This site on the small subunit of bacterial acetolactate synthase poses a mixed chemical problem. Aromatic rings, prolines and aliphatic side chains lie among charged residues, where helices, loops and strands meet. A binder has to cover the nonpolar surface without stranding nearby charges or backbone groups away from water.

Target sequence: MADTLGKSELEVIKPQKREIRKGQVRKHIITVKVRNEMGVLARIATLIAGKGYNIEGLSVGETHEKGISRMTIEVIGDDIVIEQVVKQLRRLIDTLKVSDLTDVPHVERELALIKVYTPSSRARDEVLRITEIFRGKVVDVSPDTYTIEVTGDEDKINAMIELLKPFGIKEMARTGKVAMRREMSIKEEENE

Starting nanobody: DVQLVESGGGLVQPGGSLRLSCAASGFTFSSATMGWFRQAPGKEREFIGAIFPAVDSTFYAVSEKGRFTISRDNSKNTLYLQMNSLRPEDTAVYYCAADTKGLFNIERPEEYDYWGQGTLVTVSS

Predicted starting complex, target first:
């Protein structure tokens, strides 16, 4: 897994891991700040696809700066592969900043819409209770379904999906993660 | 070694009733979504309804609502279809089906992992 940041935001946040850990596959979260020029998303997608990486999620949106977009990419791979992805992304013309947040303190959020069968009042009541526990919202109702909005990290959304599966999930959509580095620095005594 | 075996089919007069059974083995019955389908000669397989593991909630095709009732007995690993007010157009081979992985669209036959061999129901004078 890669640990890289340039300039003040892309400089190395922690020591680079030893090469002897290569080959261990895990999830990586990479953020990319780009100029929103024609074809930039296609070039990034082509680069990742050409290297055979397994993308689990991708989100993109404009930032507060006009003409500048931020992407969050969730990729499964080993540390060496991801380090190469980060290097290649930094070489693209419109790439302004590439950050690997995998082992960096960060916040992440994802929105999911989950359409669940609720053909009986008992099913409706139980699904509503689960929704309240996860602080989700019912955003659409039909005679036999509820559509639920939930936001959170991956563990929260996956836990809710597992609880809803026994009722029957008719349809689901997930945005993919948005992720951002935490600003708060805390001295790590537990490591000593 | 999953097996689903339907029974209870036969000849019945119009307006009559029939109860089909589906005996299940080789998987955790209480955790599966179970469905009933039928196939008339020369037609595609048609969804009738399903029963979900959670609170035994049931969902029916709009055309079958009110005449057919799905239930299950987890102690006997058996799924049931109660059919009332039968019509000649209900003549078909009836199949039970199971999904153990958490399917997303219960009306689609391809969402189900396991199928029975079917039982013939004939509604005729």
């Amino acid at each position: 897994m890669a640990d890289t940041l340039g300039k003040s935001e892309l400089e190395v946040i922690k020591p680079q891991k030893r090469e002897i850990r290569k080959g261990q596959v895990r999830k990586h979260i990479i953020t990319v700040k780009v100029r929103n020029e024609m074809g930039v998303l296609a070039r990034i997608a082509t680069l990742i696809a050409g290297k055979g990486y397994n993308i689990e999620g991708l989100s993109v949106g404009e930032t507060h700066e006009k003409g500048i977009s931020r992407m969050t990419i969730e990729v499964i791979g080993d540390d060496i592969v991801i380090e190469q992805v980060v290097k290649q992304l930094r070489r693209l013309i419109d790439t302004l900043k590439v950050s690997d947040l995998t082992d960096v303190p960060h916040v992440e959020r994802e929105l999911a819409l989950i359409k669940v069968y609720t053909p009986s009042s008992r099913a409706r009541d139980e699904v509503l209770r689960i929704t309240e526990i996860f602080r989700g919202k019912v955003v659409d109702v039909s005679p036999d379904t509820y559509t639920i909005e939930v936001t959170g990290d991956e563990d929260k959304i996956n836990a809710m999906i597992e609880l809803l599966k026994p009722f029957g999930i008719k349809e689901m959509a997930r945005t993919g993660k948005v992720a951002m580095r935490r600003e708060m620095s805390i001295k790590e005594e537990e490591n000593e | 070694d999953v097996q689903l075996v339907e029974s209870g089919g036969g000849l019945v007069q119009p307006g009559g009733s029939l109860r089909l059974s589906c005996a299940a083995s080789g998987f955790t019955f209480s955790s599966a979504t179970m469905g009933w389908f039928r196939q008339a000669p020369g037609k595609e397989r048609e969804f009738i309804g399903a029963i979900f593991p959670a609170v035994d909630s049931t969902f029916y095709a709009v055309s079958e609502k009110g005449r057919f009732t799905i239930s299950r007995d987890n102690s006997k690993n058996t799924l049931y279809l109660q059919m009332n007010s039968l019509r000649p157009e209900d003549t078909a081979v009836y199949y039970c089906a199971a999904d153990t992985k958490g399917l997303f669209n219960i009306e689609r036959p391809e969402e189900y992992d396991y199928w029975g061999q079917g039982t013939l129901v004939t509604v005729s004078s």

All structures here are predicted, and every change in binding is a computational model's judgment of them, not a measurement. Residues are numbered sequentially along each chain, not by an antibody scheme.

At the start, the binder's CDR2 loop covers target Tyr117, Pro119, Arg122, Ala123 and the stretch from Pro166 to Gly168, while CDR3 reaches Tyr117 and Ile169. Each mutant carries one swap and is compared with the template, the best design so far.

## Mutant 1: Val55

Problem: Binder Val55, in CDR2, rests against the target's helical residues Arg122 and Ala123. What comes of changing valine 55 to isoleucine?

Solution: The mutant ranks higher and becomes the template. Ile55 touches the same two residues. Elsewhere, binder Phe104 gains contact with target Met172, and binder Ser57 leaves target Pro119. The binder may settle a little differently, but the local contacts do not explain the gain.

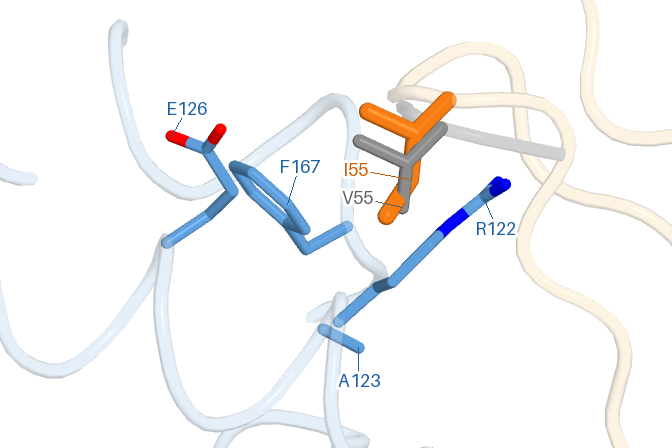
Valine 55 (gray) to isoleucine (orange), with target Arg122, Ala123, Glu126 and Phe167 in blue. In every panel, a dashed line is a polar contact in that particular model; the text follows the consensus of the predictions, so the two can differ.

## Mutant 2: Asn105

Problem: In CDR3, Asn105 only grazes target Tyr117, Ile169 and Lys170. How does asparagine 105 to tyrosine fare?

Solution: It ranks far lower. The model finds no reliable placement for the binder, so there are no new contacts to inspect. Possibly this lightly touching position lacks room for a large ring.

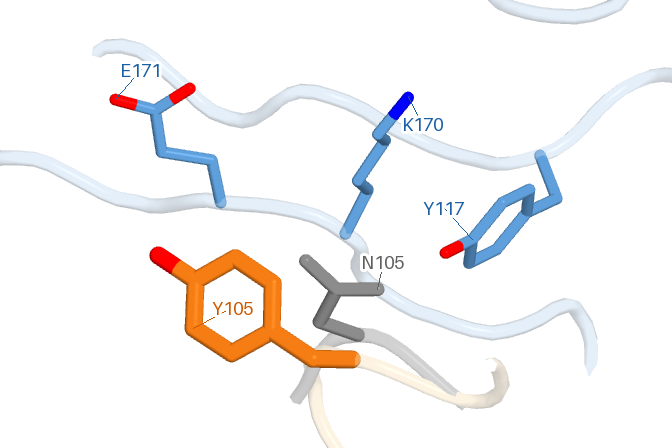
Asparagine 105 to tyrosine, beside target Tyr117, Lys170 and Glu171.

## Mutant 3: Ser31

Problem: Ser31, in CDR1, has no consistent contact with the target. What is the effect of serine 31 to leucine?

Solution: Predicted affinity is far lower, and the binding geometry becomes uncertain. Interface contacts cannot account for this, though an effect on the binder's own loops is conceivable.

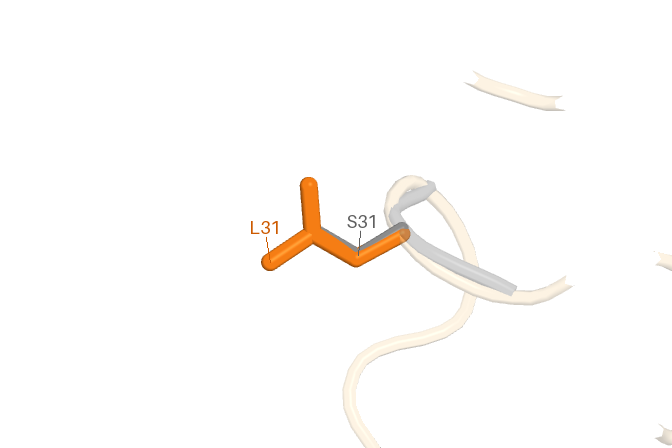
Serine 31 to leucine, overlaid on the template's pose, with no target residue near enough to draw.

## Mutant 4: Phe104

Problem: The ring of Phe104, in CDR3, lies against target Ile169 and Met172. Where does phenylalanine 104 to isoleucine rank?

Solution: It ranks higher, and Ile104 joins Ile55 in the template. The backbones of binder Ile104 and Gly102 now both hydrogen-bond to the backbone of target Ile169, and binder Leu103 leans on that residue too. Isoleucine branches at its beta carbon and favors an extended backbone, which may help CDR3 pair with the target strand.

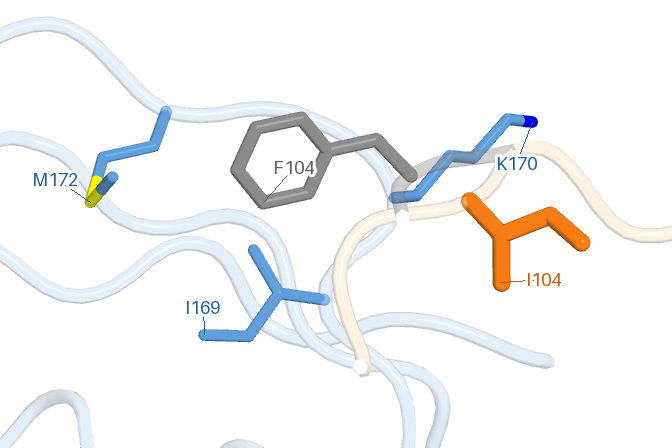
Phenylalanine 104 to isoleucine, with target Ile169, Lys170 and Met172.

## Mutant 5: Phe52

Problem: Phe52, in CDR2, sits against target Tyr117, Phe167 and Gly168. What follows from phenylalanine 52 to valine?

Solution: This mutant ranks far lower, with no dependable model of the complex. Valine is hydrophobic, but it is probably too short to span the two target rings as phenylalanine does.

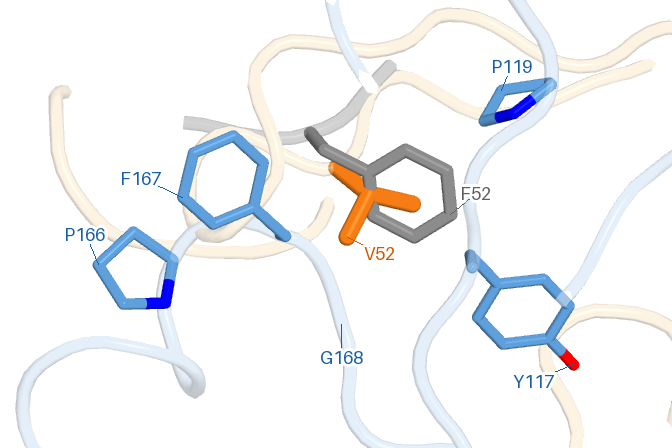
Phenylalanine 52 to valine on the template's pose, among target Tyr117, Pro119, Pro166, Phe167 and Gly168.

## Mutant 6: Ile104

Problem: Binder Ile104 meets target Ile169 through a hydrogen bond between backbones. How does the model treat isoleucine 104 to lysine?

Solution: Predicted affinity is lower, so Ile104 stays. Lys104 keeps its backbone bond, but the one from binder Gly102 to Ile169 disappears. Binder Leu103 gains contact with target Lys165, binder Asn105 a hydrogen bond to Tyr117, and binder Glu107 a salt bridge with Lys170. These apparently fail to make up for the reduced strand pairing, perhaps because exposed polar contacts compete with water.

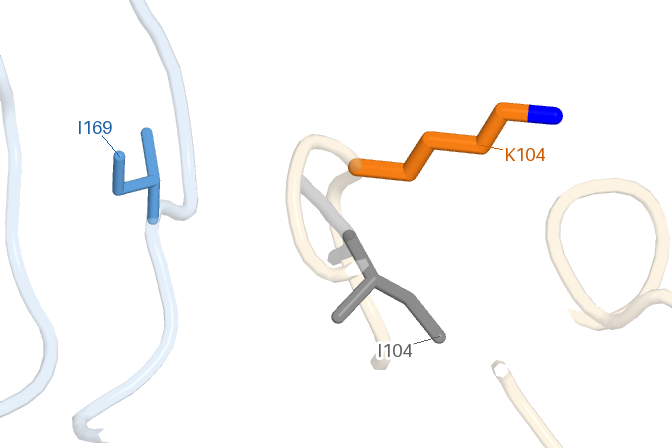
Isoleucine 104 to lysine, next to target Ile169.

## Mutant 7: Phe52

Problem: Binder Phe52 contacts target Tyr117, Phe167 and Gly168. What does phenylalanine 52 to leucine, one carbon larger than valine, do?

Solution: The design ranks far below the template. Leu52 retains Phe167 but loses Tyr117 and Gly168, suggesting that a forked aliphatic chain cannot cover the same surface as a flat ring.

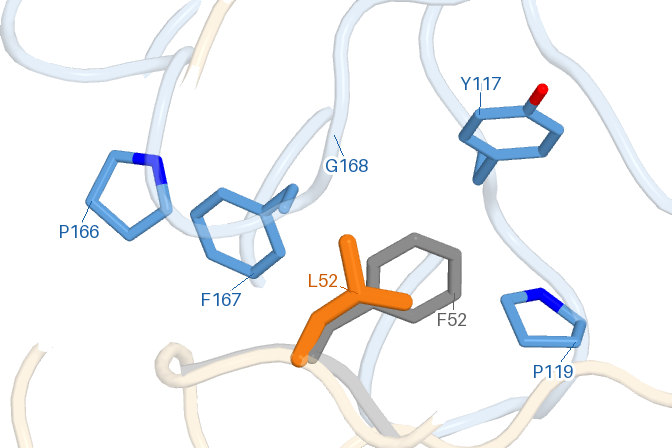
Phenylalanine 52 to leucine, with target Tyr117, Pro119, Pro166, Phe167 and Gly168.

## Mutant 8: Leu103

Problem: Leu103, in CDR3, lies along target Ile169, Glu171 and Met172. How does leucine 103 to phenylalanine compare?

Solution: The ranking is essentially unchanged, and the template keeps leucine. Phe103 holds on to Ile169 and Met172, drops Glu171, and reaches target Ile161 and Lys165. There seems to be room for a ring here, though its wider reach brings no net benefit.

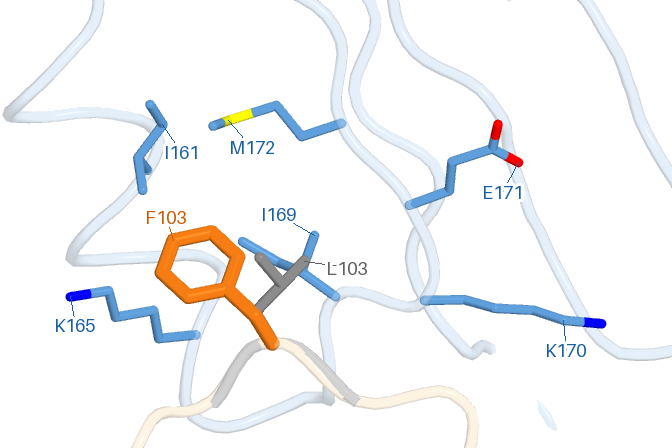
Leucine 103 to phenylalanine, with target Ile161, Lys165 and Ile169 through Met172.

## Mutant 9: Ala54

Problem: Ala54, in CDR2, nestles against target Pro166 and Phe167, and its backbone hydrogen-bonds to that of Pro166. What results from alanine 54 to phenylalanine?

Solution: Predicted affinity is far lower, and the model cannot place the binder with confidence. The backbone bond holds this position close to the target, so a bulky ring would plausibly push the loop away.

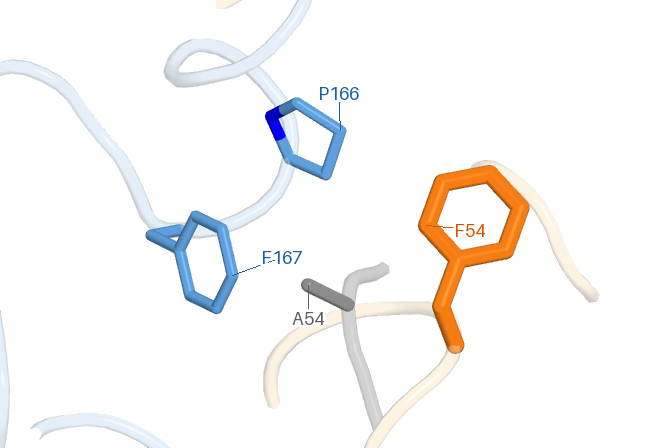
Alanine 54 to phenylalanine, beside target Pro166 and Phe167.

## Mutant 10: Ile55

Problem: Binder Ile55 touches target Arg122 and Ala123. What happens on trimming isoleucine 55 to alanine?

Solution: The two rank about level, and Ile55 remains. Ala55 still reaches both target residues. Since alanine matches isoleucine, which outranks valine in an earlier template, side-chain size alone does not explain this position.

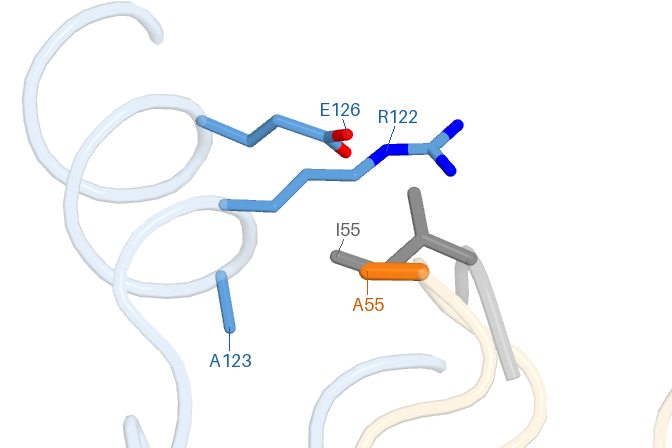
Isoleucine 55 to alanine, with target Arg122, Ala123 and Glu126.

## Mutant 11: Ala54

Problem: Binder Ala54 lies against target Pro166 and Phe167. Where does the aliphatic swap of alanine 54 to isoleucine land?

Solution: It ranks far lower and yields no trustworthy bound arrangement. Isoleucine carries its bulk right beside the backbone, where it likely crowds the approach to Pro166.

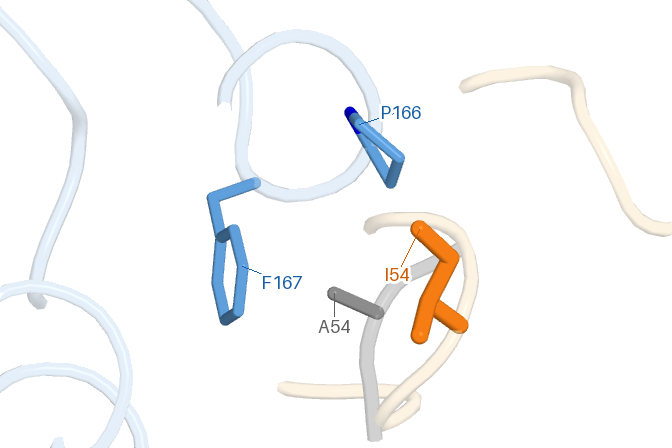
Alanine 54 to isoleucine on the template's pose, by target Pro166 and Phe167.

## Mutant 12: Ala54

Problem: Changing alanine 54 to serine adds a hydroxyl where the binder meets target Pro166 and Phe167. How does the prediction respond?

Solution: The mutant ranks lower. Ser54 preserves the packing and the backbone bond, and adds a hydrogen bond to the backbone of Pro166. Serine appears to fit, but its new bond may not repay the cost of stripping water from the hydroxyl.

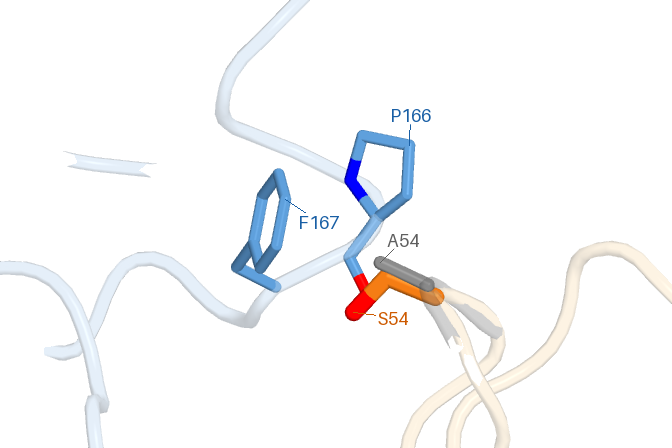
Alanine 54 to serine, with target Pro166 and Phe167.

## Mutant 13: Pro53

Problem: Pro53, in CDR2, leans on target Pro166. What is expected of proline 53 to valine?

Solution: Predicted affinity is far lower, and no convincing complex emerges. The two residues are similar in size, but proline restricts the backbone and may set the turn that presents binder Phe52 and Ala54.

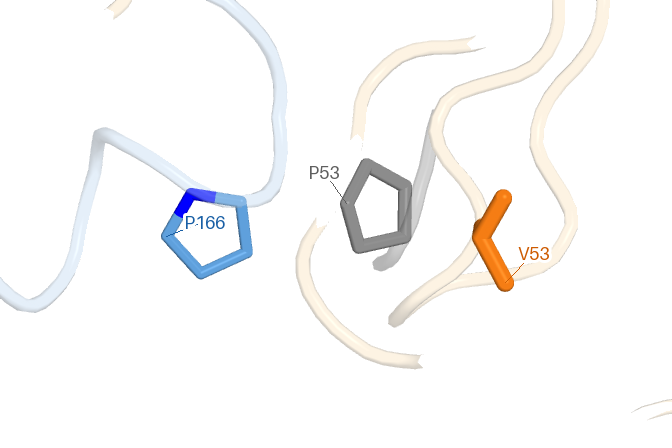
Proline 53 to valine, superimposed on the template's pose near target Pro166.

## Mutant 14: Phe52

Problem: Binder Phe52 spans target Tyr117, Phe167 and Gly168. How does a flexible chain do in the swap of phenylalanine 52 to methionine?

Solution: It ranks lower. Met52 touches only Phe167, and the binder loses backbone hydrogen bonds from Gly102 to target Ile169 and from Ile106 to target Tyr117. Binder Asn105 gains a hydrogen bond to Tyr117, and binder Glu107 a salt bridge with Lys170. Flexibility may let methionine adapt better than leucine or valine, yet losing the ring seems to disturb CDR3 as well.

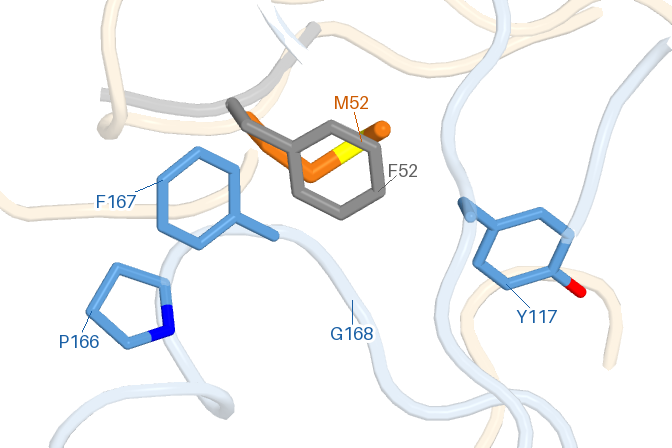
Phenylalanine 52 to methionine, with the template laid onto the mutant's pose, near target Tyr117, Pro166, Phe167 and Gly168.

## Mutant 15: Leu103

Problem: Binder Leu103 contacts target Ile169, Glu171 and Met172. What does the swap between isomers, leucine 103 to isoleucine, bring?

Solution: Predicted affinity is higher, and Ile103 enters the template. It rests on target Lys165 and Ile169, giving up Glu171 and Met172. Phenylalanine also reaches Lys165 without a gain, so that contact alone is an unlikely cause. Beta branching may instead steady the extended backbone between binder Gly102 and Ile104.

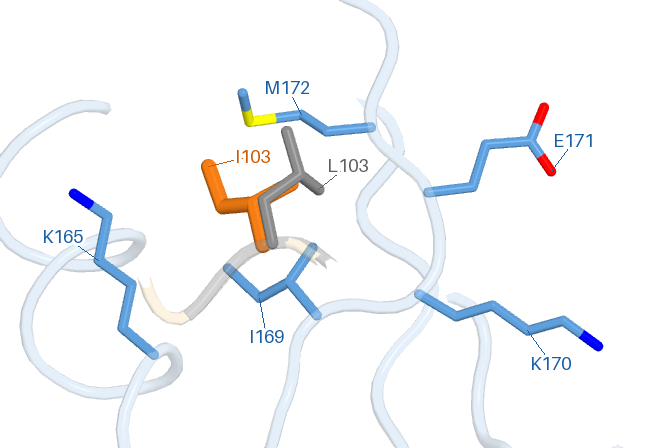
Leucine 103 to isoleucine, with target Lys165 and Ile169 through Met172.

## Mutant 16: Phe52

Problem: In this template, Phe52 still meets target Tyr117, Phe167 and Gly168. How does phenylalanine 52 to glycine rank?

Solution: It ranks far lower, leaving the binder's position unresolved. Removing the side chain probably both opens a gap and loosens CDR2.

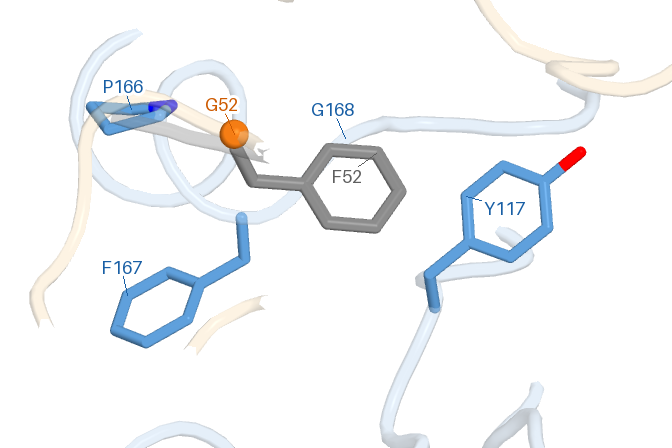
Phenylalanine 52 to glycine on the template's pose, with target Tyr117, Pro166, Phe167 and Gly168.

## Mutant 17: Ala54

Problem: Binder Ala54 touches target Phe167 and Pro166, bonding to the latter's backbone. What about alanine 54 to tyrosine?

Solution: The mutant ranks far lower, and the model settles on no credible complex. As with phenylalanine and isoleucine, crowding is the likely cause.

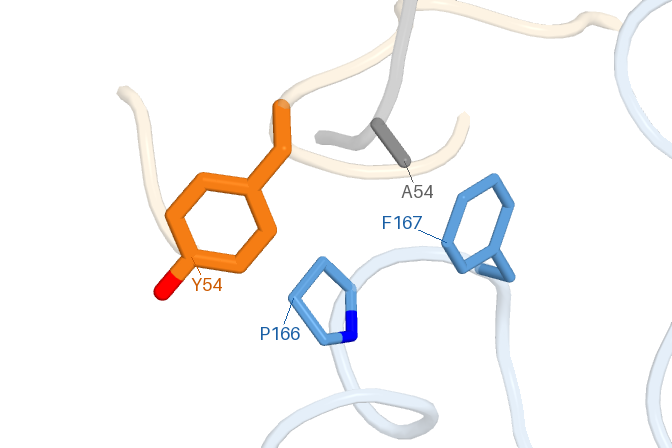
Alanine 54 to tyrosine, overlaid on the template's pose beside target Pro166 and Phe167.

## What the target wants

The best design is mutant 15, which combines valine 55 to isoleucine, phenylalanine 104 to isoleucine and leucine 103 to isoleucine. It ranks far higher than the start, and its interface is predicted with moderate confidence.

Final sequence: DVQLVESGGGLVQPGGSLRLSCAASGFTFSSATMGWFRQAPGKEREFIGAIFPAIDSTFYAVSEKGRFTISRDNSKNTLYLQMNSLRPEDTAVYYCAADTKGIINIERPEEYDYWGQGTLVTVSS

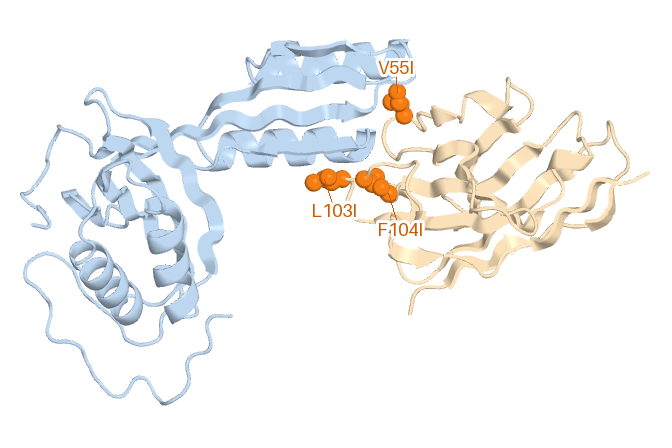
The whole final complex, with the target pale blue, the binder pale orange and the side chains that differ from the start as orange spheres.

The predictions favor a closely fitted CDR2. Binder position 52 does best with a phenylalanine ring across target Tyr117, Phe167 and Gly168, position 53 with proline against Pro166, and position 54 with a small, nonpolar alanine whose backbone bonds to Pro166. Position 55 is more forgiving, accepting isoleucine or alanine. Binder Phe59 also covers target Tyr117, Pro119 and Asp144, although no swap tests it.

In CDR3, the predictions favor backbone pairing of Gly102 and Ile104 with target Ile169, with beta-branched, nonpolar isoleucines at 103 and 104. Binder Asn105 lies against target Lys170, and the untested Ile106 adds packing and a backbone hydrogen bond to target Tyr117.

They disfavor aliphatic residues or glycine at binder position 52, valine at 53, bulk or a hydroxyl at 54, lysine at 104, tyrosine at 105, and leucine at 31, even though that position lies off the interface. Added hydrogen bonds and salt bridges do not lift the ranking in the mutants that give up ring packing or backbone pairing.